Substitutions in a nanobody directed at an Spx/MgsR family regulator

A protein surface that mixes charged side chains with nonpolar ones poses a chemical problem: a binder must displace water from both while compensating any polar group it buries. The site considered here, on an Spx/MgsR family transcriptional regulator from Gammaproteobacteria, spreads such a mixture over helices, loops and a short strand. The binder is a 120-residue nanobody (VHH). All structures and outcomes below are computed predictions, and experiments might show something different.

Target sequence: MTITLYGISNCDTVRKARRWLDDEGIDYRFHDFRQDGLEEALVKKWLSSQDWDKVINRRSTSWKALSVQERESMDAQKAAAAALASPTLIKRPVLESEGVLAFGFSESRYAALLK

Starting nanobody sequence: EVQLVESGGGLVQPGGSLRLSCTTSTSSFSLYVMGWYRQAPGKQRELVASILPDGYTYYADSMKGRFTISRDNARNTVFLEMNNLTTEDTAVYYCNAFPLLSPDVDDDYWGQGTQVTVSS

Backbone model:
């Protein structure tokens, strides 16, 4: 089972998730959006399986920097473009494994998904 | 929308036991991961235990051996049995629920909490 954790290393929720995975002895690959990049195909994959508002963090500074029209007309295609331009729009961390996709960290969700 | 109502909190002496209950409003209870979190004064909310729809249980490392989570799907209720309580267990205990099929943490439901105080 290959586990990938996506995010930005300085993010508090990403740090919490990595600590939990380490403490549980779960092997995973970390993919940093800023250091390792963010591919269009990956973002589109996530948006094909989830409503865009499950992927996009509407509380982020990056969301608030969008115009009112951009926010009001948001859809999956526009969300993909916005996230590629500003990866901090993506709810972090993203946990991905075979048949598993989660946005944000909670110990209960990670235990439910990985155990 | 799912509503969670906790009960069973109160004052207990060190070494004592309490059983917390959380009743849900959803007819889809059997599809939810249920859990208990706690928050002591001045501390961050932490997981105590969770239980999957199929009955698989997970306990935070600090809680192993003293606490037991269980669920009664017929009554839409999750329980936390707490044994050998110490003053360190004093906290507000929160019921938590999320649908197993929706892994977004923003979709979690939370109860209002029930106070557990361990004091002589």
């Amino acid at each position: 089972m290959t586990i990938t954790l996506y995010g930005i290393s300085n993010c508090d929720t990403v740090r919490k998730a990595r600590r939990w995975l380490d403490d549980e002895g779960i092997d995973y690959r970390f993919h940093d959006f800023r250091q390792d990049g963010l591919e269009e195909a990956l973002v589109k994959k996530w948006l094909s399986s989830q409503d865009w508002d499950k992927v996009i963090n509407r509380r982020s500074t990056s969301w608030k920097a969008l115009s009112v029209q951009e926010r009001e007309s948001m859809d999956a295609q526009k969300a993909a473009a916005a996230a590629l331009a500003s990866p901090t729009l993506i709810k972090r961390p993203v946990l991905e494994s075979e048949g598993v996709l989660a946005f944000g960290f909670s110990e209960s969700r990670y235990a439910a998904l990985l155990k | 929308e799912v509503q969670l109502v906790e009960s069973g909190g109160g004052l207990v002496q060190p070494g004592g036991s309490l059983r917390l209950s959380c009743t849900t409003s959803t007819s889809s209870f059997s599809l939810y991961v249920m859990g208990w979190y706690r928050q002591a004064p001045g501390k961050q909310r932490e997981l105590v235990a969770s239980i999957l729809p199929d009955g698989y249980t997970y306990y935070a490392d600090s809680m192993k051996g003293r606490f037991t989570i269980s669920r009664d799907n017929a009554r839409n209720t999750v329980f936390l049995e707490m044994n050998n309580l110490t003053t360190e267990d004093t906290a507000v205990y929160y019921c938590n629920a999320f649908p197993l099929l929706s892994p977004d943490v923003d979709d979690d439901y939370w109860g209002q909490g029930t106070q557990v105080t361990v004091s002589s």

Residues are numbered sequentially along each chain, without an antibody numbering scheme. All substitutions are in the binder, and each mutant is compared with the parent sequence, meaning the best design up to that point.

D106F, in CDR3, reduces predicted binding. In the parent sequence, binder D106 forms a salt bridge with target K91, which a phenyl ring cannot do. The mutant cannot be placed reliably on the target, so loss of this charge pair is an inferred cause.

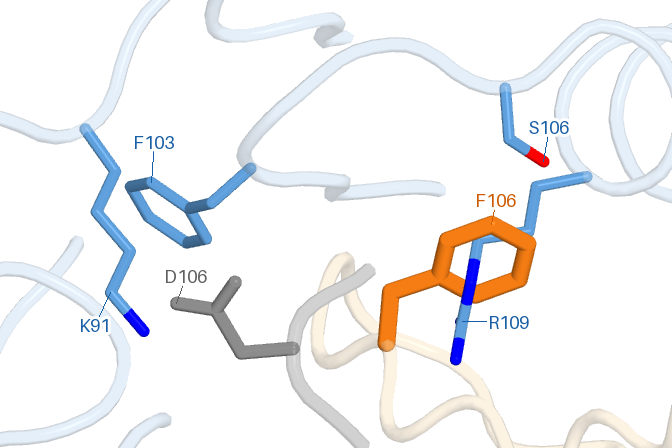
D106F laid onto the earlier pose near target K91, F103, S106 and R109, with the old side chain gray, the new one orange and target residues blue. Dashes in these pictures mark polar contacts in a single prediction; a bond that most other predictions lack is treated as absent in the text.

D104N, also in CDR3, improves predicted binding. The aspartate lies against target K54 and pairs with target K91. The asparagine hydrogen-bonds to K91 and to the backbone of K54, while a backbone hydrogen bond to target R109 persists. An amide can donate as well as accept hydrogen bonds, and it may also ease charge crowding in this acidic loop. D104N is carried forward.

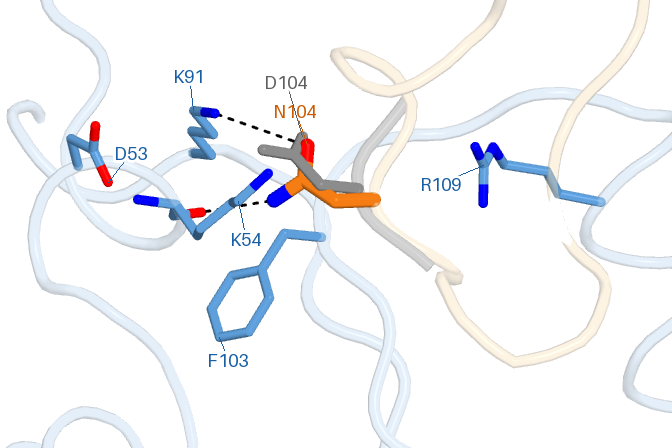
D104N with target D53, K54, K91, F103 and R109.

With D108M in CDR3, the modelled interaction gets much weaker. Binder D108 forms a salt bridge with target R109, and methionine offers that arginine no countercharge. This probably explains the loss, although the mutant's binding geometry is uncertain.

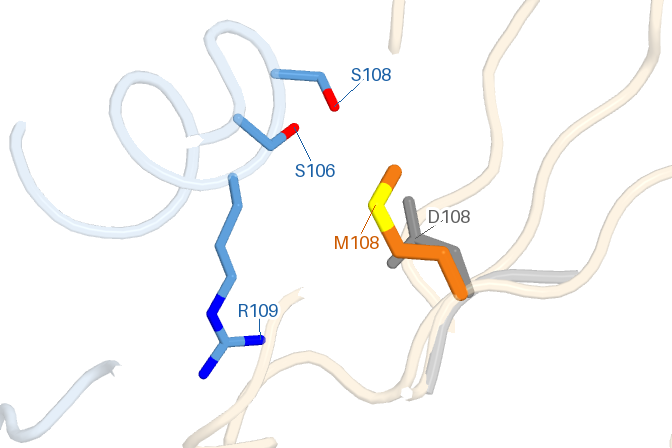
D108M with target S106, S108 and R109.

D107N+D108E is computed to be strongly unfavorable. In the parent sequence, these CDR3 aspartates pair with target K54 and R109, respectively. Both substitutions look conservative, but one removes a charge and the other extends a side chain by a methylene group. No dependable complex emerges, and the loss cannot be assigned to either alone.

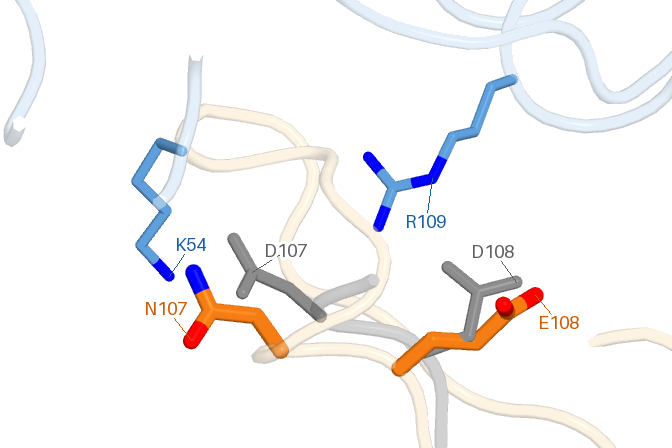
D107N+D108E laid onto the earlier pose, with target K54 and R109.

For the CDR2 mutant S50L+Y58R, predicted binding is weaker. Binder S50 hydrogen-bonds to target S108, while binder Y58 hydrogen-bonds to target W20, E24 and E107 and rests against W20, E107 and A111. Leucine lacks the serine hydroxyl, and arginine, though complementary in charge to the glutamates, lacks the aromatic ring. Either change could be responsible, and the mutant's contacts remain unresolved.

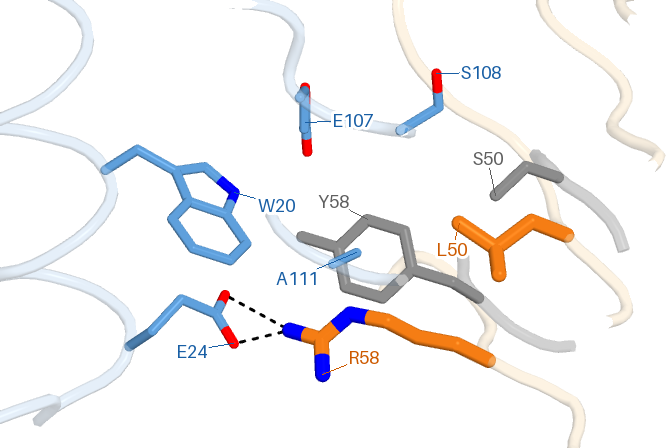
S50L+Y58R with target W20, E24, E107, S108 and A111.

Y56S, in CDR2, is predicted to be helpful. The tyrosine leans on target K115, whereas serine makes no persistent target contact. Binder L52 also loses its packing against K115, and binder D54 its salt bridge to that lysine. These losses do not explain the gain, though they suggest that those contacts are dispensable. Y56S joins D104N in the parent sequence.

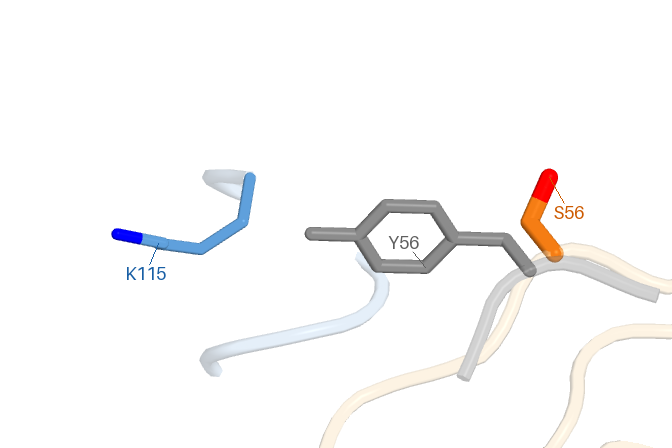
Y56S with target K115.

S102N+P103L, in CDR3, weakens the modelled interaction. Binder position 102 keeps its backbone hydrogen bond to target R109, and position 103 its main-chain pairing with target F103. Leucine exchanges the proline's contact with target Q50 for target L101, A102 and L113. The added nonpolar contact gives no obvious reason for the decline, and neither substitution is tested alone.

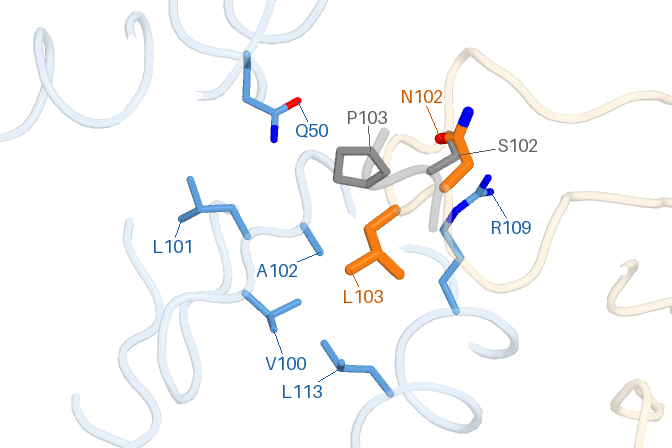
S102N+P103L with target Q50, L101, A102, R109 and L113.

Y58V greatly reduces predicted binding. The parent tyrosine hydrogen-bonds to target W20, E24 and E107 and lies against target E107, A111 and K115. The mutant has no reliable bound arrangement. Valine is probably too short to span this patch, suggesting that hydrophobic character alone is insufficient here.

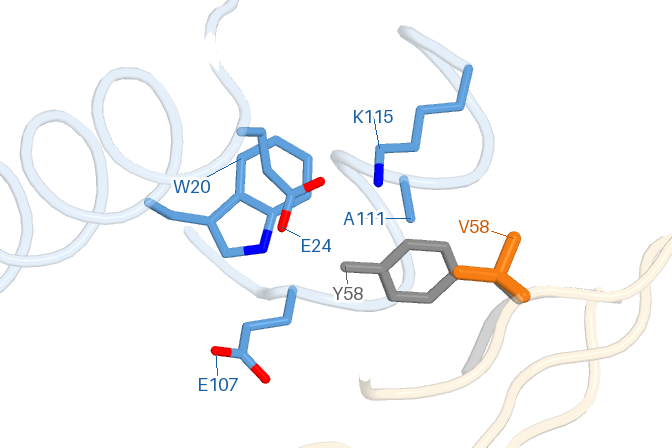
Y58V with target W20, E24, E107, A111 and K115.

With L52T+P103V, in CDR2 and CDR3, predicted binding is much stronger. Binder T52 touches target A112 as leucine does. Binder V103 retains the contact with target Q50 and the main-chain pairing with target F103, and adds packing against target L101 and F103. Elsewhere, binder S102 gains a hydrogen bond to target R109, and binder S50 and Y58 pack against target S108 and E24, respectively, although binder N104 loses its bond to target K91.

Valine favors an extended backbone, which may suit pairing with the target strand better than proline or leucine does. Its contribution cannot be separated from that of L52T, however, and both are carried forward.

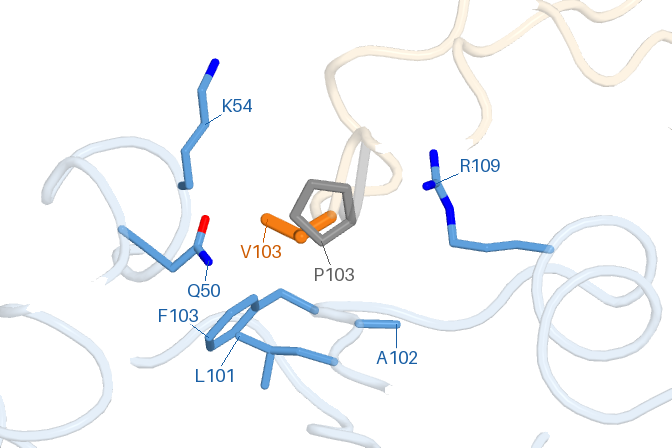
P103V with target Q50, K54, L101, A102, F103 and R109.

Y58F leaves predicted binding essentially unchanged. Removing the hydroxyl eliminates the hydrogen bonds from this position to target W20, E24 and E107, but the ring sits against target W20, E24, A111 and K115, and binder L47 gains a backbone hydrogen bond to E107. Taken with Y58V, this suggests that the ring matters more than its hydroxyl. The parent sequence keeps tyrosine.

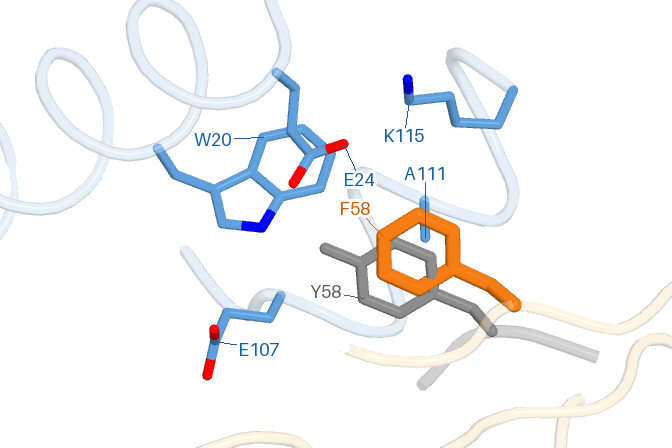
Y58F with target W20, E24, E107, A111 and K115.

P99N, in CDR3, is computed to be favorable. Proline has no lasting target contact, and asparagine only grazes target R109. Packing is lost between binder T52 and target A112, and between binder Y58 and target E24. The contacts therefore do not account for the improvement, though releasing the proline's backbone constraint might let the loop settle more comfortably. P99N enters the parent sequence.

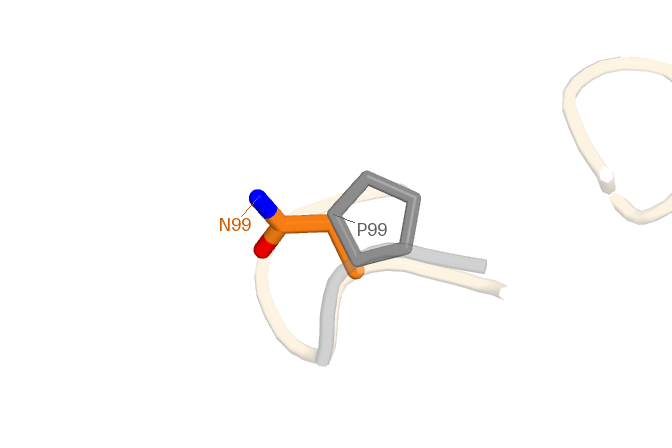
P99N, with no target residue close enough to be drawn.

Y58F+V105T is predicted to be harmless but brings no clear gain. Binder F58 again keeps ring packing without the hydroxyl's bonds. In CDR3, T105 preserves the valine's main-chain pairing with target F103 and its contact with target G104 and F105, plausibly because the two side chains have similar branched shapes. Among other shifts, binder N96 gains a hydrogen bond to target S108 and binder Q44 loses one to target K16. Neither substitution is retained.

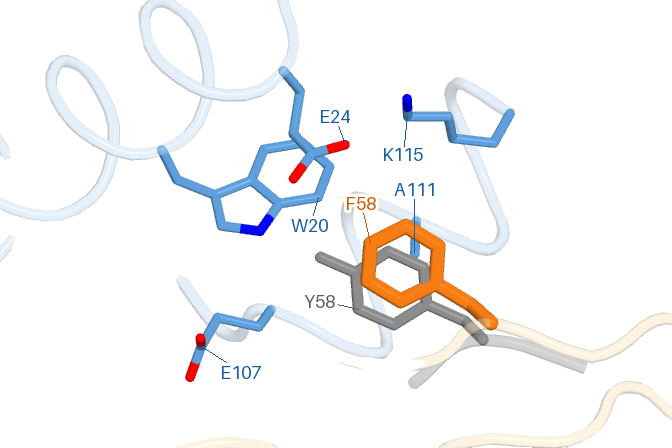
Y58F in the double mutant, with target W20, E24, E107, A111 and K115.

V33Y, in CDR1, makes predicted binding weaker. Both side chains touch target A112, and binder F98 and L100 gain contacts with target A112 and L113, respectively. However, binder S50 loses its packing against target S108, and binder S102 a hydrogen bond to target R109. The bulkier ring may shift how the nanobody sits on this helix.

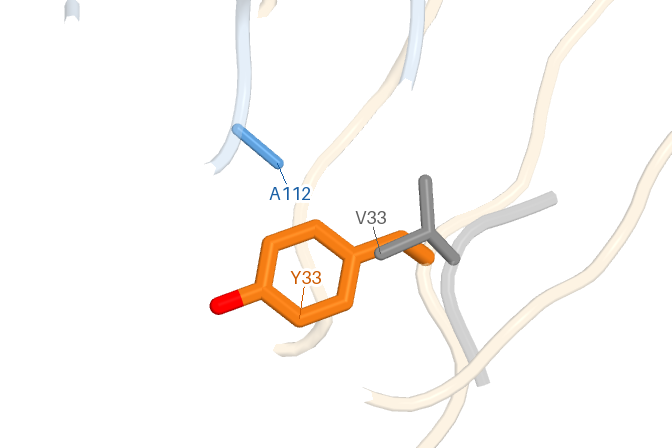
V33Y with target A112.

D107I is predicted to be very harmful. The aspartate both lies against target K54 and forms a salt bridge with it, whereas isoleucine makes only glancing contact. In the binder framework, Y37 also loses packing and a hydrogen bond at target S108, and Q44 its bond to target K16. New contacts with target A112 and S106 apparently cannot compensate for the missing charge pair and these wider losses.

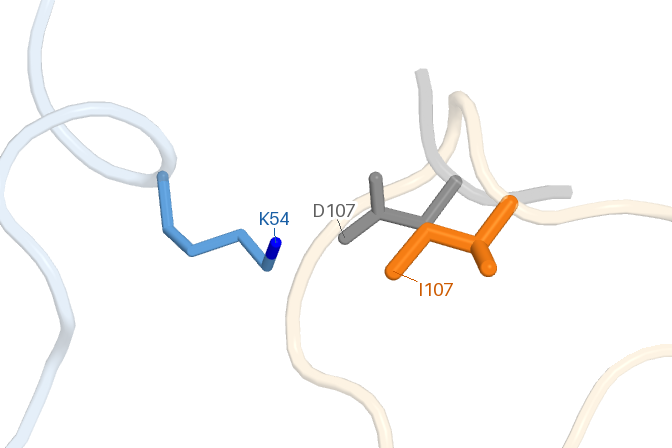
D107I with target K54.

The modelled interaction gets much weaker with N104K+V105Y. Lysine forms a salt bridge with target D51 in place of the asparagine's hydrogen bond to the target K54 backbone. Tyrosine reaches target Q50, K54, A102, F103 and R109, but the valine's main-chain pairing with F103 disappears, as do the bonds from binder S102 to R109. Together, the larger side chains seem to pull CDR3 out of its alignment with the target strand.

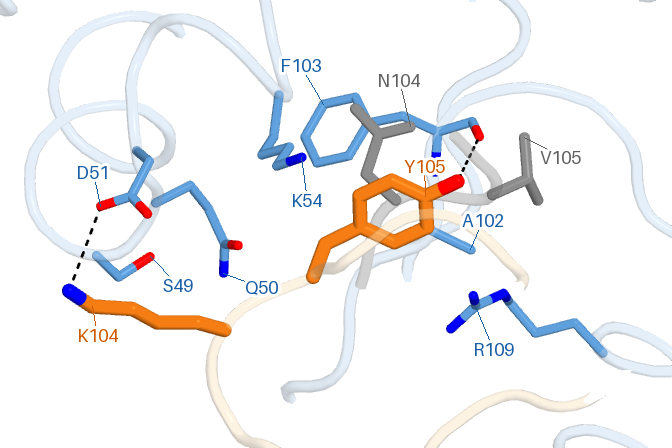
N104K+V105Y with the old binder laid onto the new pose, near target Q50, D51, K54, F103 and R109.

D106F, now made in the current parent sequence, sharply reduces predicted binding. Here binder D106 forms salt bridges with both target R59 and K91. Phenylalanine merely rests against K91, and binder S102 loses a hydrogen bond to target R109. In agreement with the earlier D106F mutant, nonpolar contact appears to be a poor replacement for a carboxylate beside these basic residues.

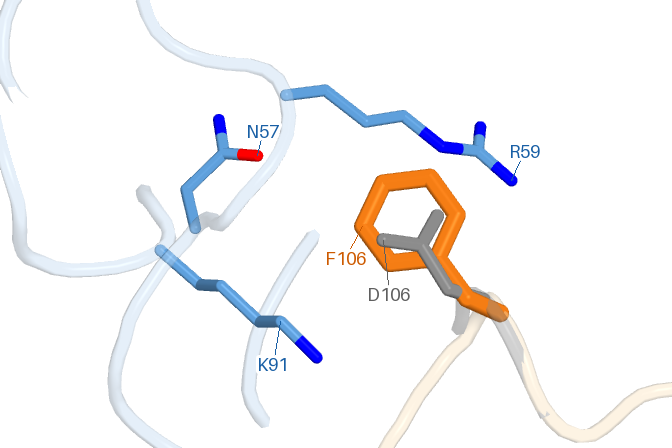
D106F with target N57, R59 and K91.

D107R is computed to be highly unfavorable. Reversing the charge replaces the salt bridge to target K54 with one to target D53, and binder S102 again loses a hydrogen bond to target R109. The new pair places a positive group near K54, which may offset its benefit. Together with D107I and the double mutant containing D107N, this points to a preference for negative charge here.

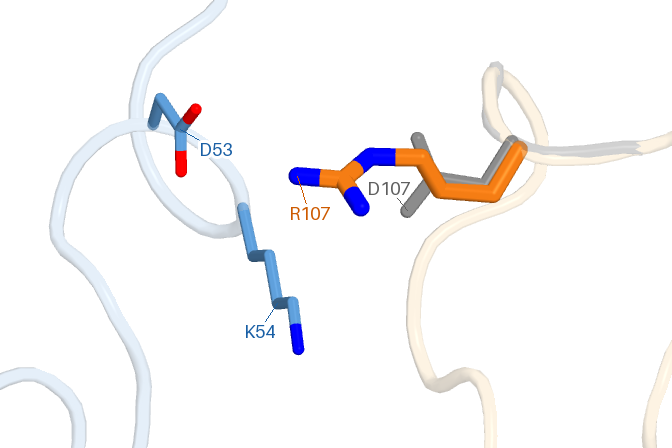
D107R with target D53 and K54.

Predicted binding is about the same with F98V, in CDR3. Phenylalanine contacts target S108 and R109, while valine reaches only R109. Binder Y37 and N96 gain hydrogen bonds to the target E107 backbone and target S108, respectively, and binder Y58 trades its contacts with E107 for packing against target E24. These adjustments may make up for the smaller side chain. The parent sequence keeps F98.

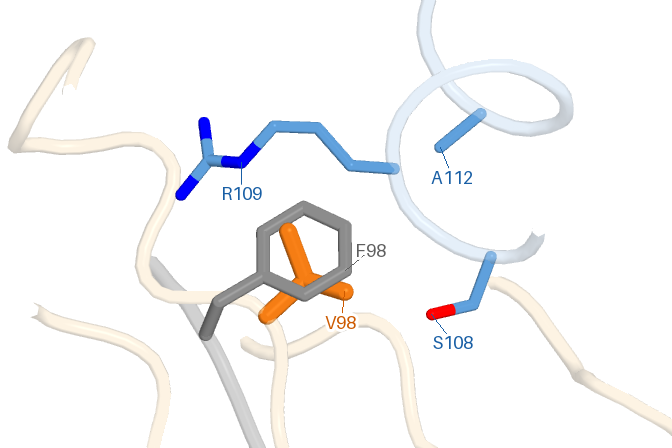
F98V with target S108, R109 and A112.

The best design overall is L52T+Y56S+P99N+P103V+D104N. Its predicted binding is much stronger than that of the starting nanobody, and its interface is modelled with confidence.

Final sequence: EVQLVESGGGLVQPGGSLRLSCTTSTSSFSLYVMGWYRQAPGKQRELVASITPDGSTYYADSMKGRFTISRDNARNTVFLEMNNLTTEDTAVYYCNAFNLLSVNVDDDYWGQGTQVTVSS

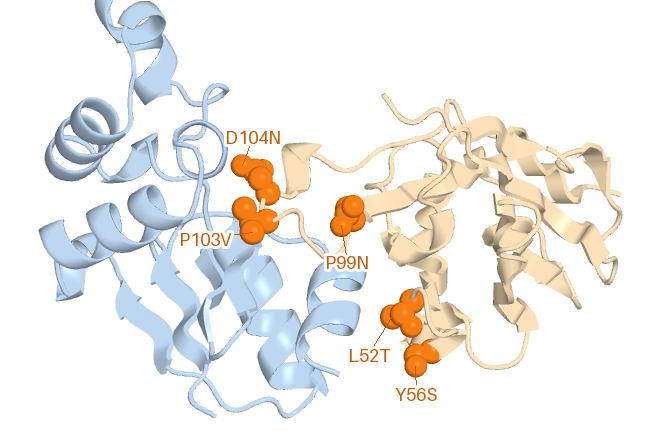
The whole final complex, with the target pale blue, the binder pale orange and side chains that differ from the start as orange spheres.

For this target, the predictions favor a CDR3 that combines charge pairing with backbone pairing. Aspartates at binder positions 106, 107 and 108 meet target R59 and K91, K54, and R109, respectively, and every mutant that alters them is computed to be unfavorable. Beside them, binder positions 103 and 105 pair with the backbone of target F103. Compact, branched side chains appear to suit this segment, with valine at 103 and valine or threonine at 105, while asparagine is preferred to aspartate at 104.

Outside that segment, the predictions favor an aromatic ring, either tyrosine or phenylalanine, at binder position 58 against target W20 and A111. They also prefer valine to tyrosine at binder position 33, serine to tyrosine at 56 and asparagine to proline at 99, although direct contacts do not explain the latter two preferences. They argue against neutralizing or reversing the acidic run, removing the ring at 58, and adding bulk that gains new contacts at the expense of the pairing with target F103 or the hydrogen bonds to target R109.